Target, a type II toxin-antitoxin mRNA interferase toxin of the RelE/StbE family from an unclassified Parcubacteria group organism (possibly one domain of it): MNIIVHPSFKKAYKKRIINNKKLAQKVDERVILFQTDPFHPLLKNHALTGKKQDQRAISATGDYRIVYAPLSDNRALLLDVGTHNQVY

Starting minibinder, 70 residues: MPELSEEERREIEEEAINQLVKILVKIAKEKGKSDEEILEIKREIIQARMAGDDFPEVLAIIREASRRIN

Here is the predicted structure of the unmutated complex.
Amino acid sequence: MNIIVHPSFKKAYKKRIINNKKLAQKVDERVILFQTDPFHPLLKNHALTGKKQDQRAISATGDYRIVYAPLSDNRALLLDVGTHNQVY
Amino acid sequence: MPELSEEERREIEEEAINQLVKILVKIAKEKGKSDEEILEIKREIIQARMAGDDFPEVLAIIREASRRIN
């Protein structure tokens, strides 16, 4: 899976993730795993419902999720990262 | 003639990074780097991409990693 990092994801990452080193390391590793095996069981990859039905989420650590939109040609647009309450 | 949209430019730049990282990982494996060393290289680059570093800054990180591998 090839990724495209959207500005909205960059903003969320800087605000919520980067300053907690252990959290950032786990999020970074889950994005790397997603690139290698996007449906790896640890990721719990699932479709979102309602207004976000064209988007999917993967699990990073604890309550943290990474939200993406699938694109053509095995690409994923990373849109958001944060806790369940922050991204939903 | 319309110029590239910001979205089109982003996709081109991100695809270039994706290809460069694949090449760098292949070279690191050929040079006998461990899985842990390769993961750390991948983490450095992915963090720069996600933290909002611009395209030239991400390229500089890739070039430095390439220099360390050689």

The site on the target combines strand residues (N2, I3, I4, V5, R75, L78), helical residues (P7, F9, K10, Y13, K14, Q25, D28, E29, V31, I32, Q35) and the loop residues H6 and I18. Binder helix 1 runs along the target's N-terminal strand, while binder helix 2 lies mainly against the target helices.

All structures and binding effects here are model predictions, and experiments might show otherwise. Mutations are always in the binder, and each round is built on and compared with the reference, the best design up to that point.

In round 1, the binder is altered by R10→I and M50→I, and its predicted grip on the target is thereby loosened. In helix 1, R10 lies against target I4, H6 and P7, of which isoleucine retains only P7. In helix 2, I50 keeps target F9 and Y13 and reaches V5, but gives up methionine's contacts with D28 and V31. Binder Q47 also loses its hydrogen bonds to target Y13 and D28. Shorter reach at either position may contribute.

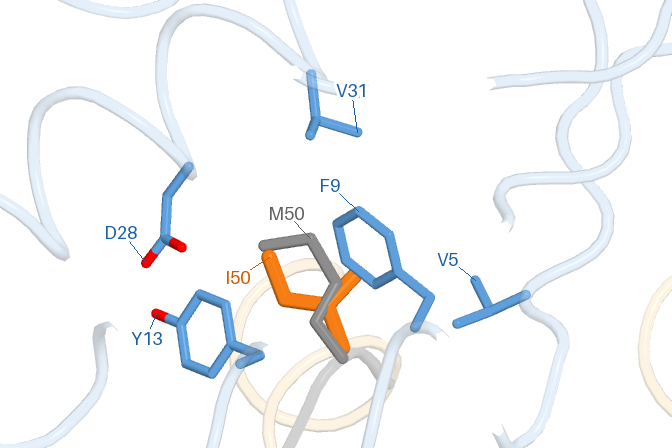
M50→I beside target V5, F9, Y13, D28 and V31, with the old side chain gray, the new one orange and target residues blue, as in all close-ups. Throughout, dashed lines are the polar contacts of just the one model drawn; some don't hold up in repeat predictions, and the text doesn't count them.

For R43→M and A51→G in round 2, predicted binding is about steady. Methionine preserves arginine's contacts with target Q25, E29 and I32 and adds D28, suggesting that a long uncharged chain can serve here. Glycine largely gives up alanine's contact with target Y13, and binder Q47 again loses its hydrogen bonds. The reference is retained.

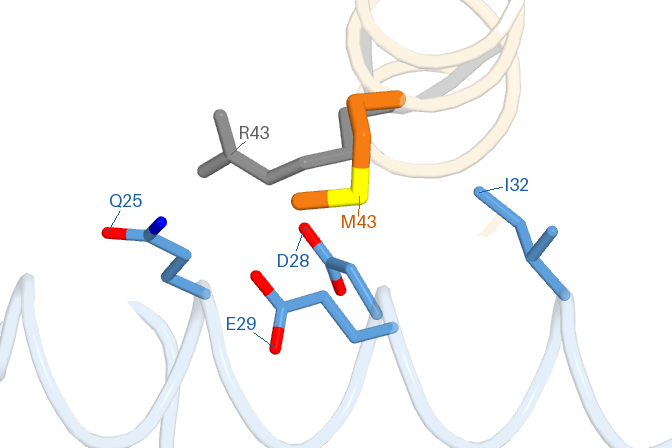
R43→M with target Q25, D28, E29 and I32.

Carrying R10→L and R49→K in round 3, the binder forms a modelled interaction that is weaker than that of the reference. L10 makes no lasting contact. K49 keeps the positive charge but not arginine's hydrogen bond to the backbone of target I3. Binder E14 and N18 lose their hydrogen bonds to the same strand, which probably outweighs a new one between binder E15 and target N2.

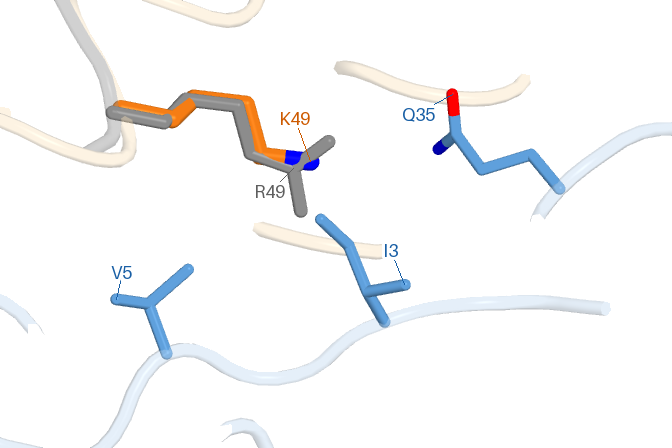
R49→K with target I3, V5 and Q35.

In the presence of R43→T and I46→D in round 4, predicted binding appears greatly diminished, and the binder cannot be placed reliably. In the reference, I46 rests against target D28, V31 and I32. Aspartate would put a negative charge beside both an acid and a hydrophobic patch, while threonine lacks the reach of R43.

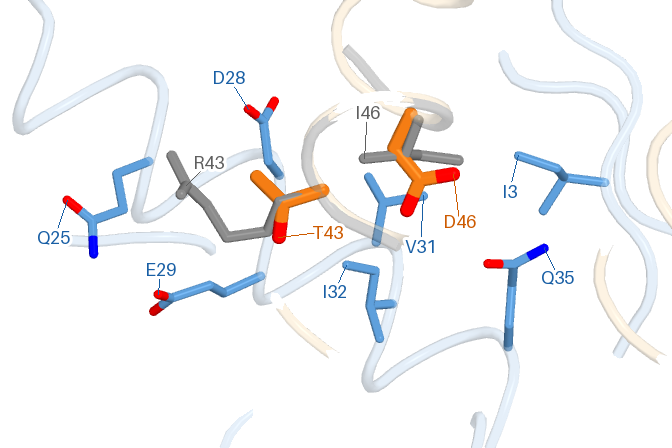
R43→T and I46→D, laid onto the reference pose, with target I3, Q25, D28, E29, V31, I32 and Q35.

In round 5, computational scoring of E14→F and K22→E places the pair far below the reference. E14 touches target I4 and V5 and hydrogen-bonds to the V5 backbone, and K22 hydrogen-bonds to target N2. Neither replacement stays in contact, and binder R10 also disengages. A phenyl ring cannot accept a conventional backbone hydrogen bond, so helix 1 plausibly loses an anchor.

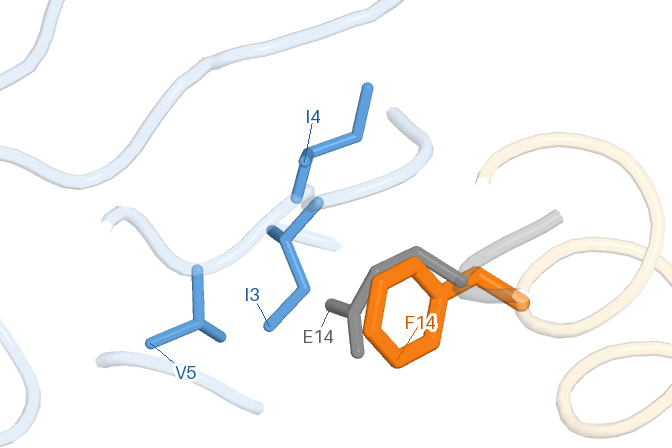
E14→F with target I3, I4 and V5.

In round 6, R43→V and I46→Y are expected to weaken binding sharply. No dependable arrangement of the complex emerges. Tyrosine may be too bulky for the space against target V31 and I32, and valine too short to span Q25, E29 and I32 as arginine does.

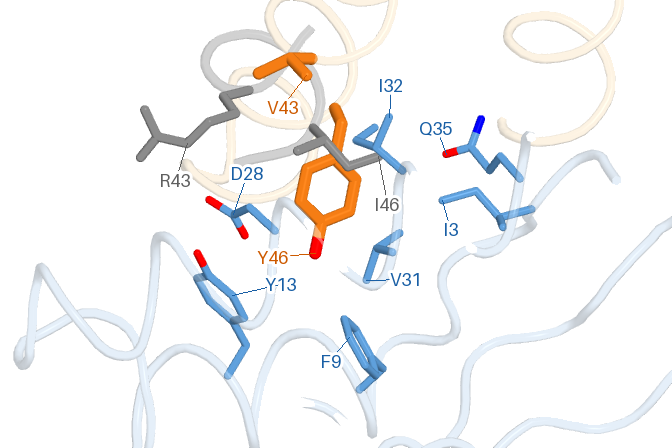
I46→Y and R43→V with target I3, F9, Y13, D28, V31, I32 and Q35.

In round 7, the binder is altered by E14→L, K22→Q, K42→Y and A51→E, and its predicted grip is greatly loosened. Its placement is uncertain, so only the old contacts offer clues. Leucine cannot reproduce the hydrogen bond from E14 to target V5, but the changes facing target N2, I32 and Y13, at binder positions 22, 42 and 51 respectively, could also be responsible.

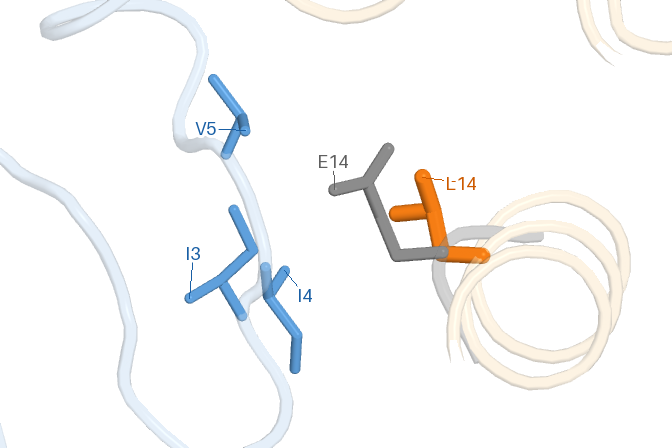
E14→L with target I3, I4 and V5.

For Q47→T, R49→E, M50→L and D53→Y in round 8, computed binding is much lower. L50 retains methionine's partners, and T47 still hydrogen-bonds to target D28, though not to Y13. The loop residue Y53 makes no sustained contact. E49 cannot donate arginine's hydrogen bond to the target I3 backbone, and binder R10 leaves its usual partners to sit near the like-charged target K10. These losses may outweigh a new salt bridge between binder R43 and target E29.

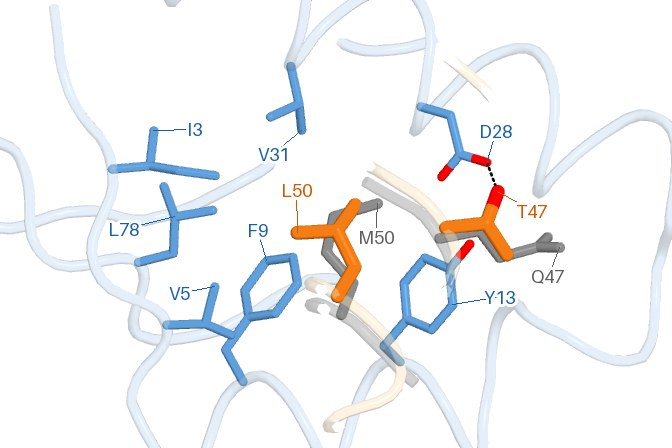
M50→L and Q47→T with target I3, V5, F9, Y13, D28, V31 and L78.

Carrying E14→W and N18→I in round 9, the binder is predicted to interact far more weakly than the reference, and its position is unresolved. E14 and N18 hydrogen-bond to the backbone of target V5 and I3, respectively. Hydrophobic replacements would likely cover the strand edge without satisfying its polar groups.

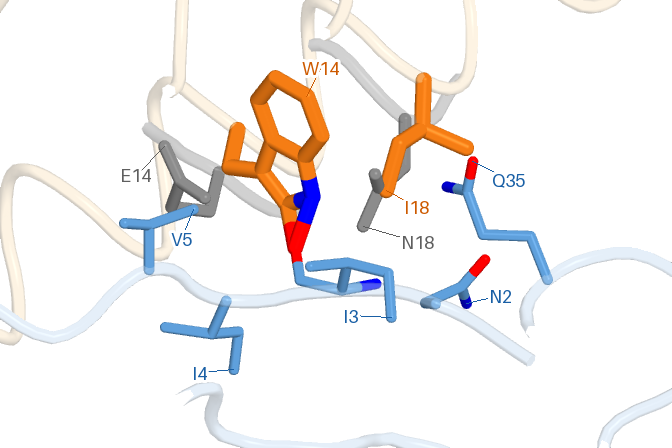
E14→W and N18→I with target N2, I3, I4, V5 and Q35.

In the presence of L39→I and K42→I in round 10, modelled binding appears strongly diminished. Both original residues lean on target I32. I42 still does, while I39 only grazes it, and binder I46 loses target D28. Such small shifts do not explain so large a drop, although β-branched residues may suit this helix less well.

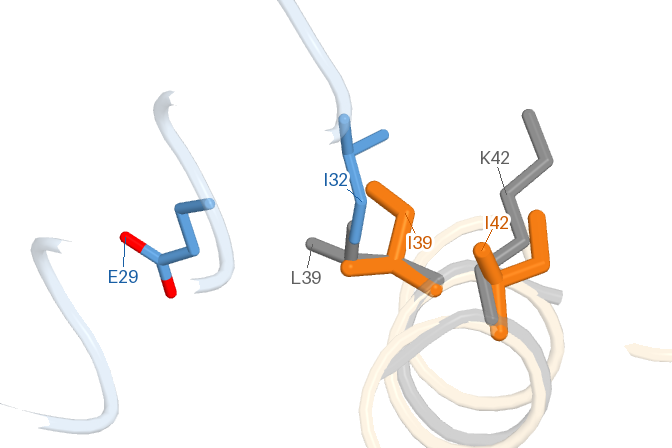
K42→I and L39→I with target E29 and I32.

In round 11, E11→R, E15→K, K22→A and Q47→L are computed to fall far below the reference, with no trustworthy model of the complex. E11 forms a salt bridge with target R75, so positive charges at binder positions 11 and 15 could turn attraction into repulsion. The side chains that hydrogen-bond to target N2 (from K22) and to Y13 and D28 (from Q47) are removed as well.

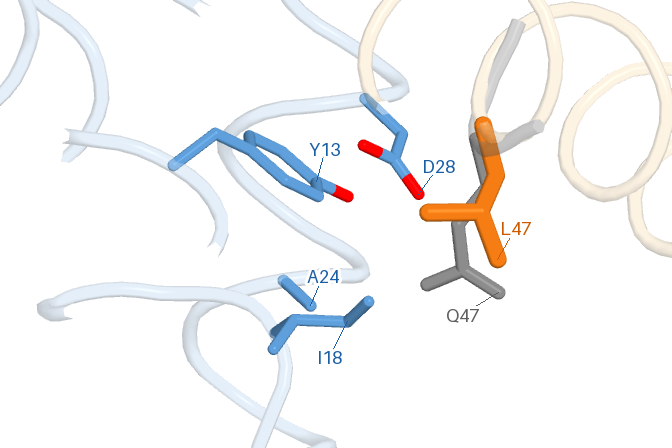
Q47→L with target Y13, I18, A24 and D28.

In round 12, E11→Q, E15→L, R43→E and Q47→K are expected to weaken binding substantially. K47 keeps the hydrogen bond to target Y13 and forms a salt bridge with D28, but E43 brings a negative charge close to target E29. Q11 gives up the salt bridge to target R75, which now meets the nonpolar L15. Poorer charge matching in these two regions is a plausible cause.

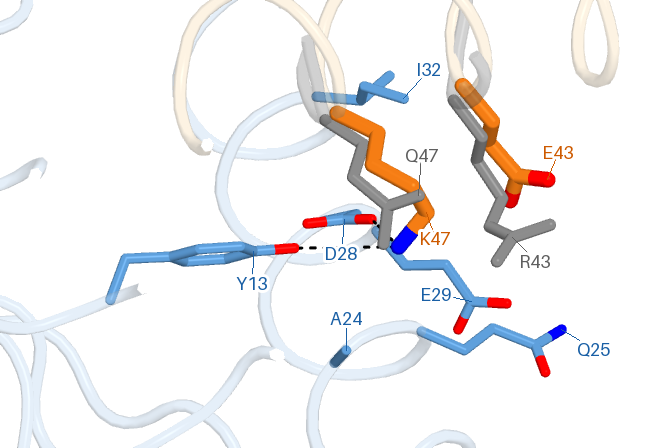
R43→E and Q47→K with target Y13, A24, Q25, D28, E29 and I32.

In round 13, the binder is altered by E14→D and M50→F, and its predicted grip is thereby tightened. The shorter D14 preserves the hydrogen bond to the target V5 backbone and the contact with I4. F50 keeps methionine's partners, target F9, Y13, D28 and V31, and extends to I3, V5 and L78. The ring appears to fill this largely hydrophobic pocket more completely, although its effect is not separated from that of D14. Binder Q47 loses its hydrogen bond to target D28, while binder E15 now pairs with target R75. Both mutations enter the reference.

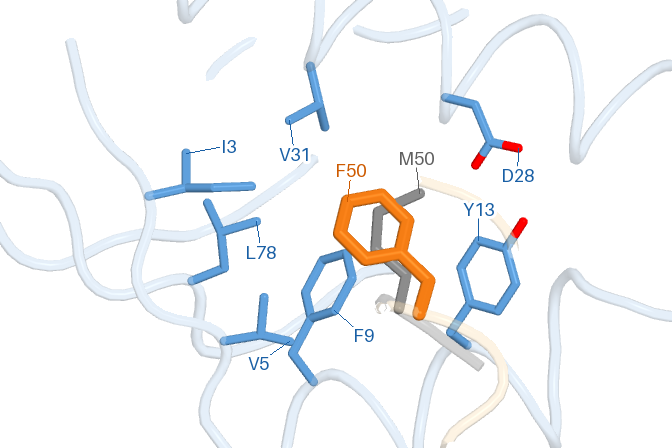
M50→F with target I3, V5, F9, Y13, D28, V31 and L78.

For E15→D, I46→L, R49→N and S66→N in round 14, predicted binding is roughly unchanged. D15 maintains the salt bridge to target R75, whereas L46 keeps only target I32 among isoleucine's partners. N49 trades the hydrogen bond to the target I3 backbone for one to target K10, and binder N18 gains one to target Q35, perhaps offsetting the losses. Position 66, in helix 3, stays clear of the target. None of these mutations is carried forward.

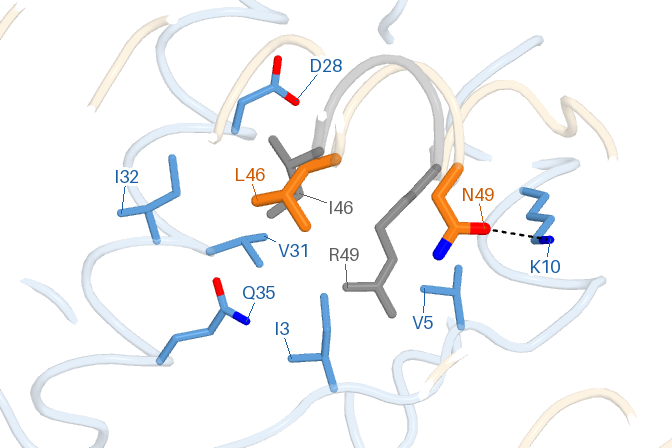
I46→L and R49→N with target I3, V5, K10, D28, V31, I32 and Q35.

Carrying E11→V, E13→Q, K42→Q and Q47→A in round 15, the binder forms a modelled interaction that is stronger than that of the reference. V11 exchanges a salt bridge with target R75 for hydrophobic contact with target I4, while binder E15 still pairs with R75. Q42 meets target I32 as lysine did. Position 13 has no stable contact in either form, and position 47 only brushes the target before and after. The contact at V11 may help, but no mutation can be credited alone. This variant becomes the reference.

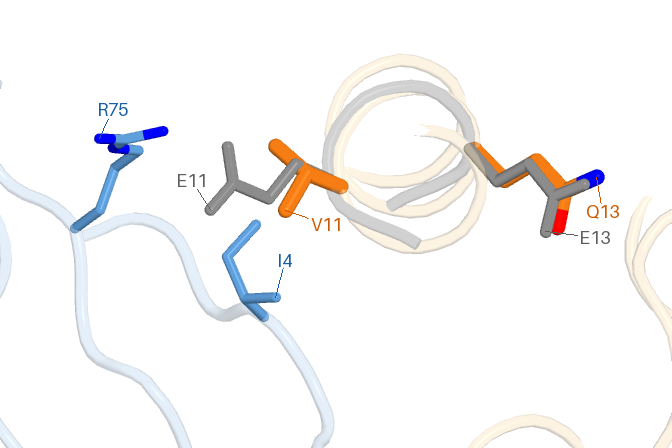
E11→V and E13→Q with target I4 and R75.

In the presence of D14→E, L39→F, I46→V and R49→E in round 16, predicted binding appears much diminished. F39 adds target E29 to its contact with I32, but the smaller V46 loses target V31. E49 forfeits the hydrogen bond to the target I3 backbone, and E14 here lacks the one to V5, although glutamate makes it in the starting design. A looser hold on the strand is a likely contributor.

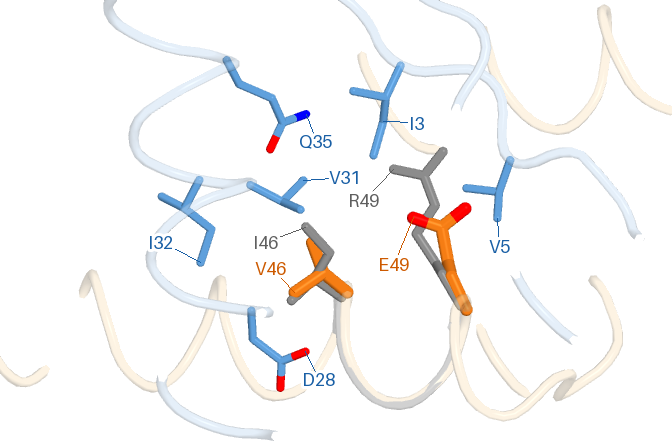
I46→V and R49→E with target I3, V5, D28, V31, I32 and Q35.

In round 17, computational scoring places L39→F, I46→D, F50→I and A51→W far below the reference, and the binding mode is uncertain. Aspartate would again face target D28 and the hydrophobic V31 and I32, while isoleucine would probably underfill the pocket occupied by F50. The larger rings at positions 39 and 51 may also crowd target I32 and Y13.

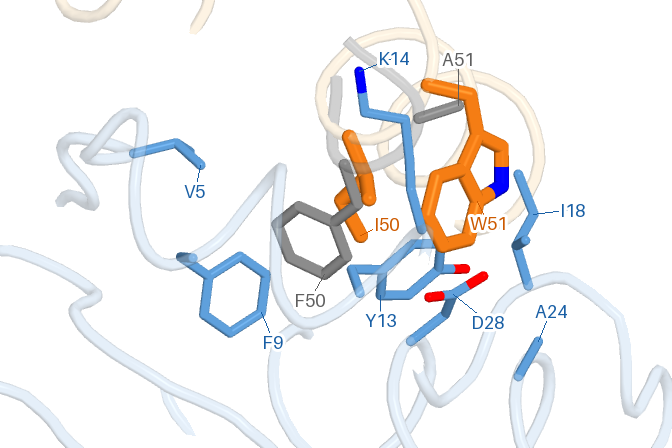
F50→I and A51→W, laid onto the reference pose, with target V5, F9, Y13, K14, I18, A24 and D28.

In round 18, R10→Q, D14→S, F50→L and A51→V are expected to weaken binding markedly. V51 sits closer than alanine to target Y13, K14 and I18, but L50 no longer reaches target I3 and L78. Q10 leaves target H6 and P7, S14 loses the hydrogen bond to the V5 backbone, and the salt bridge from binder E15 to target R75 disappears. Both helices thus seem less well held.

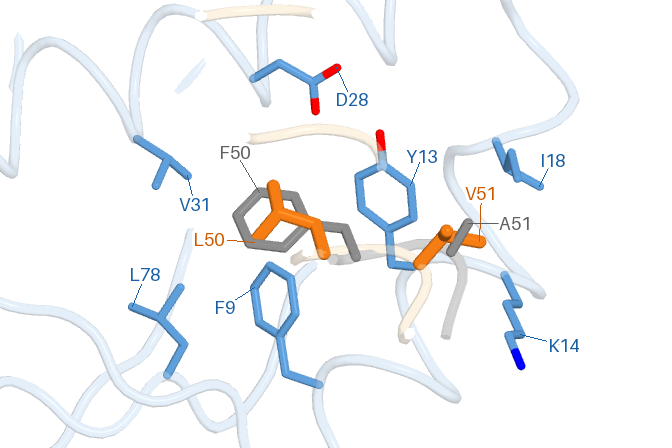
F50→L and A51→V with target F9, Y13, K14, I18, D28, V31 and L78.

The best design overall is that of round 15, which carries E11→V, E13→Q, E14→D, K42→Q, Q47→A and M50→F. It is predicted to bind better than the starting design, and its interface is modelled with confidence.

Final sequence: MPELSEEERRVIQDEAINQLVKILVKIAKEKGKSDEEILEIQREIIAARFAGDDFPEVLAIIREASRRIN

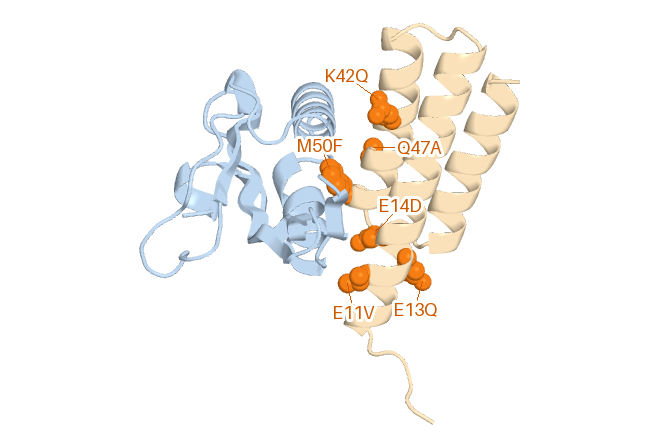
The final complex, with the target pale blue, the binder pale orange and side chains that differ from the start as orange spheres.

Since every round combines mutations, preferences at single positions remain inferences. On helix 2, the predictions favor a large aromatic side chain at binder position 50, filling the pocket between target I3, V5, F9, Y13, D28, V31 and L78. Position 46 suits isoleucine or leucine against target I32, which binder L39 and Q42 also cover. Position 43 suits a long chain, either methionine or an arginine that can pair with target E29. Position 49 suits a hydrogen-bond donor, with arginine reaching the target I3 backbone and asparagine tolerated in one combination. The polar side chain at position 47 appears dispensable.

On helix 1, the predictions favor polar partners for the target's strand edge: aspartate at binder position 14 for the V5 backbone, asparagine at 18 for the I3 backbone and lysine at 22 for N2. Around these, they favor arginine at 10 over target H6 and P7, valine at 11 against target I4, and an acid at 15 for target R75.

The substitutions to avoid are those found in variants with weaker predicted binding: hydrophobic residues at binder positions 14 and 18, acids at 43, 46 or 49, positive charges at 11 and 15, short β-branched residues at 43, tyrosine at 46, isoleucine at 39 and 42 together, and isoleucine or leucine at 10 or 50.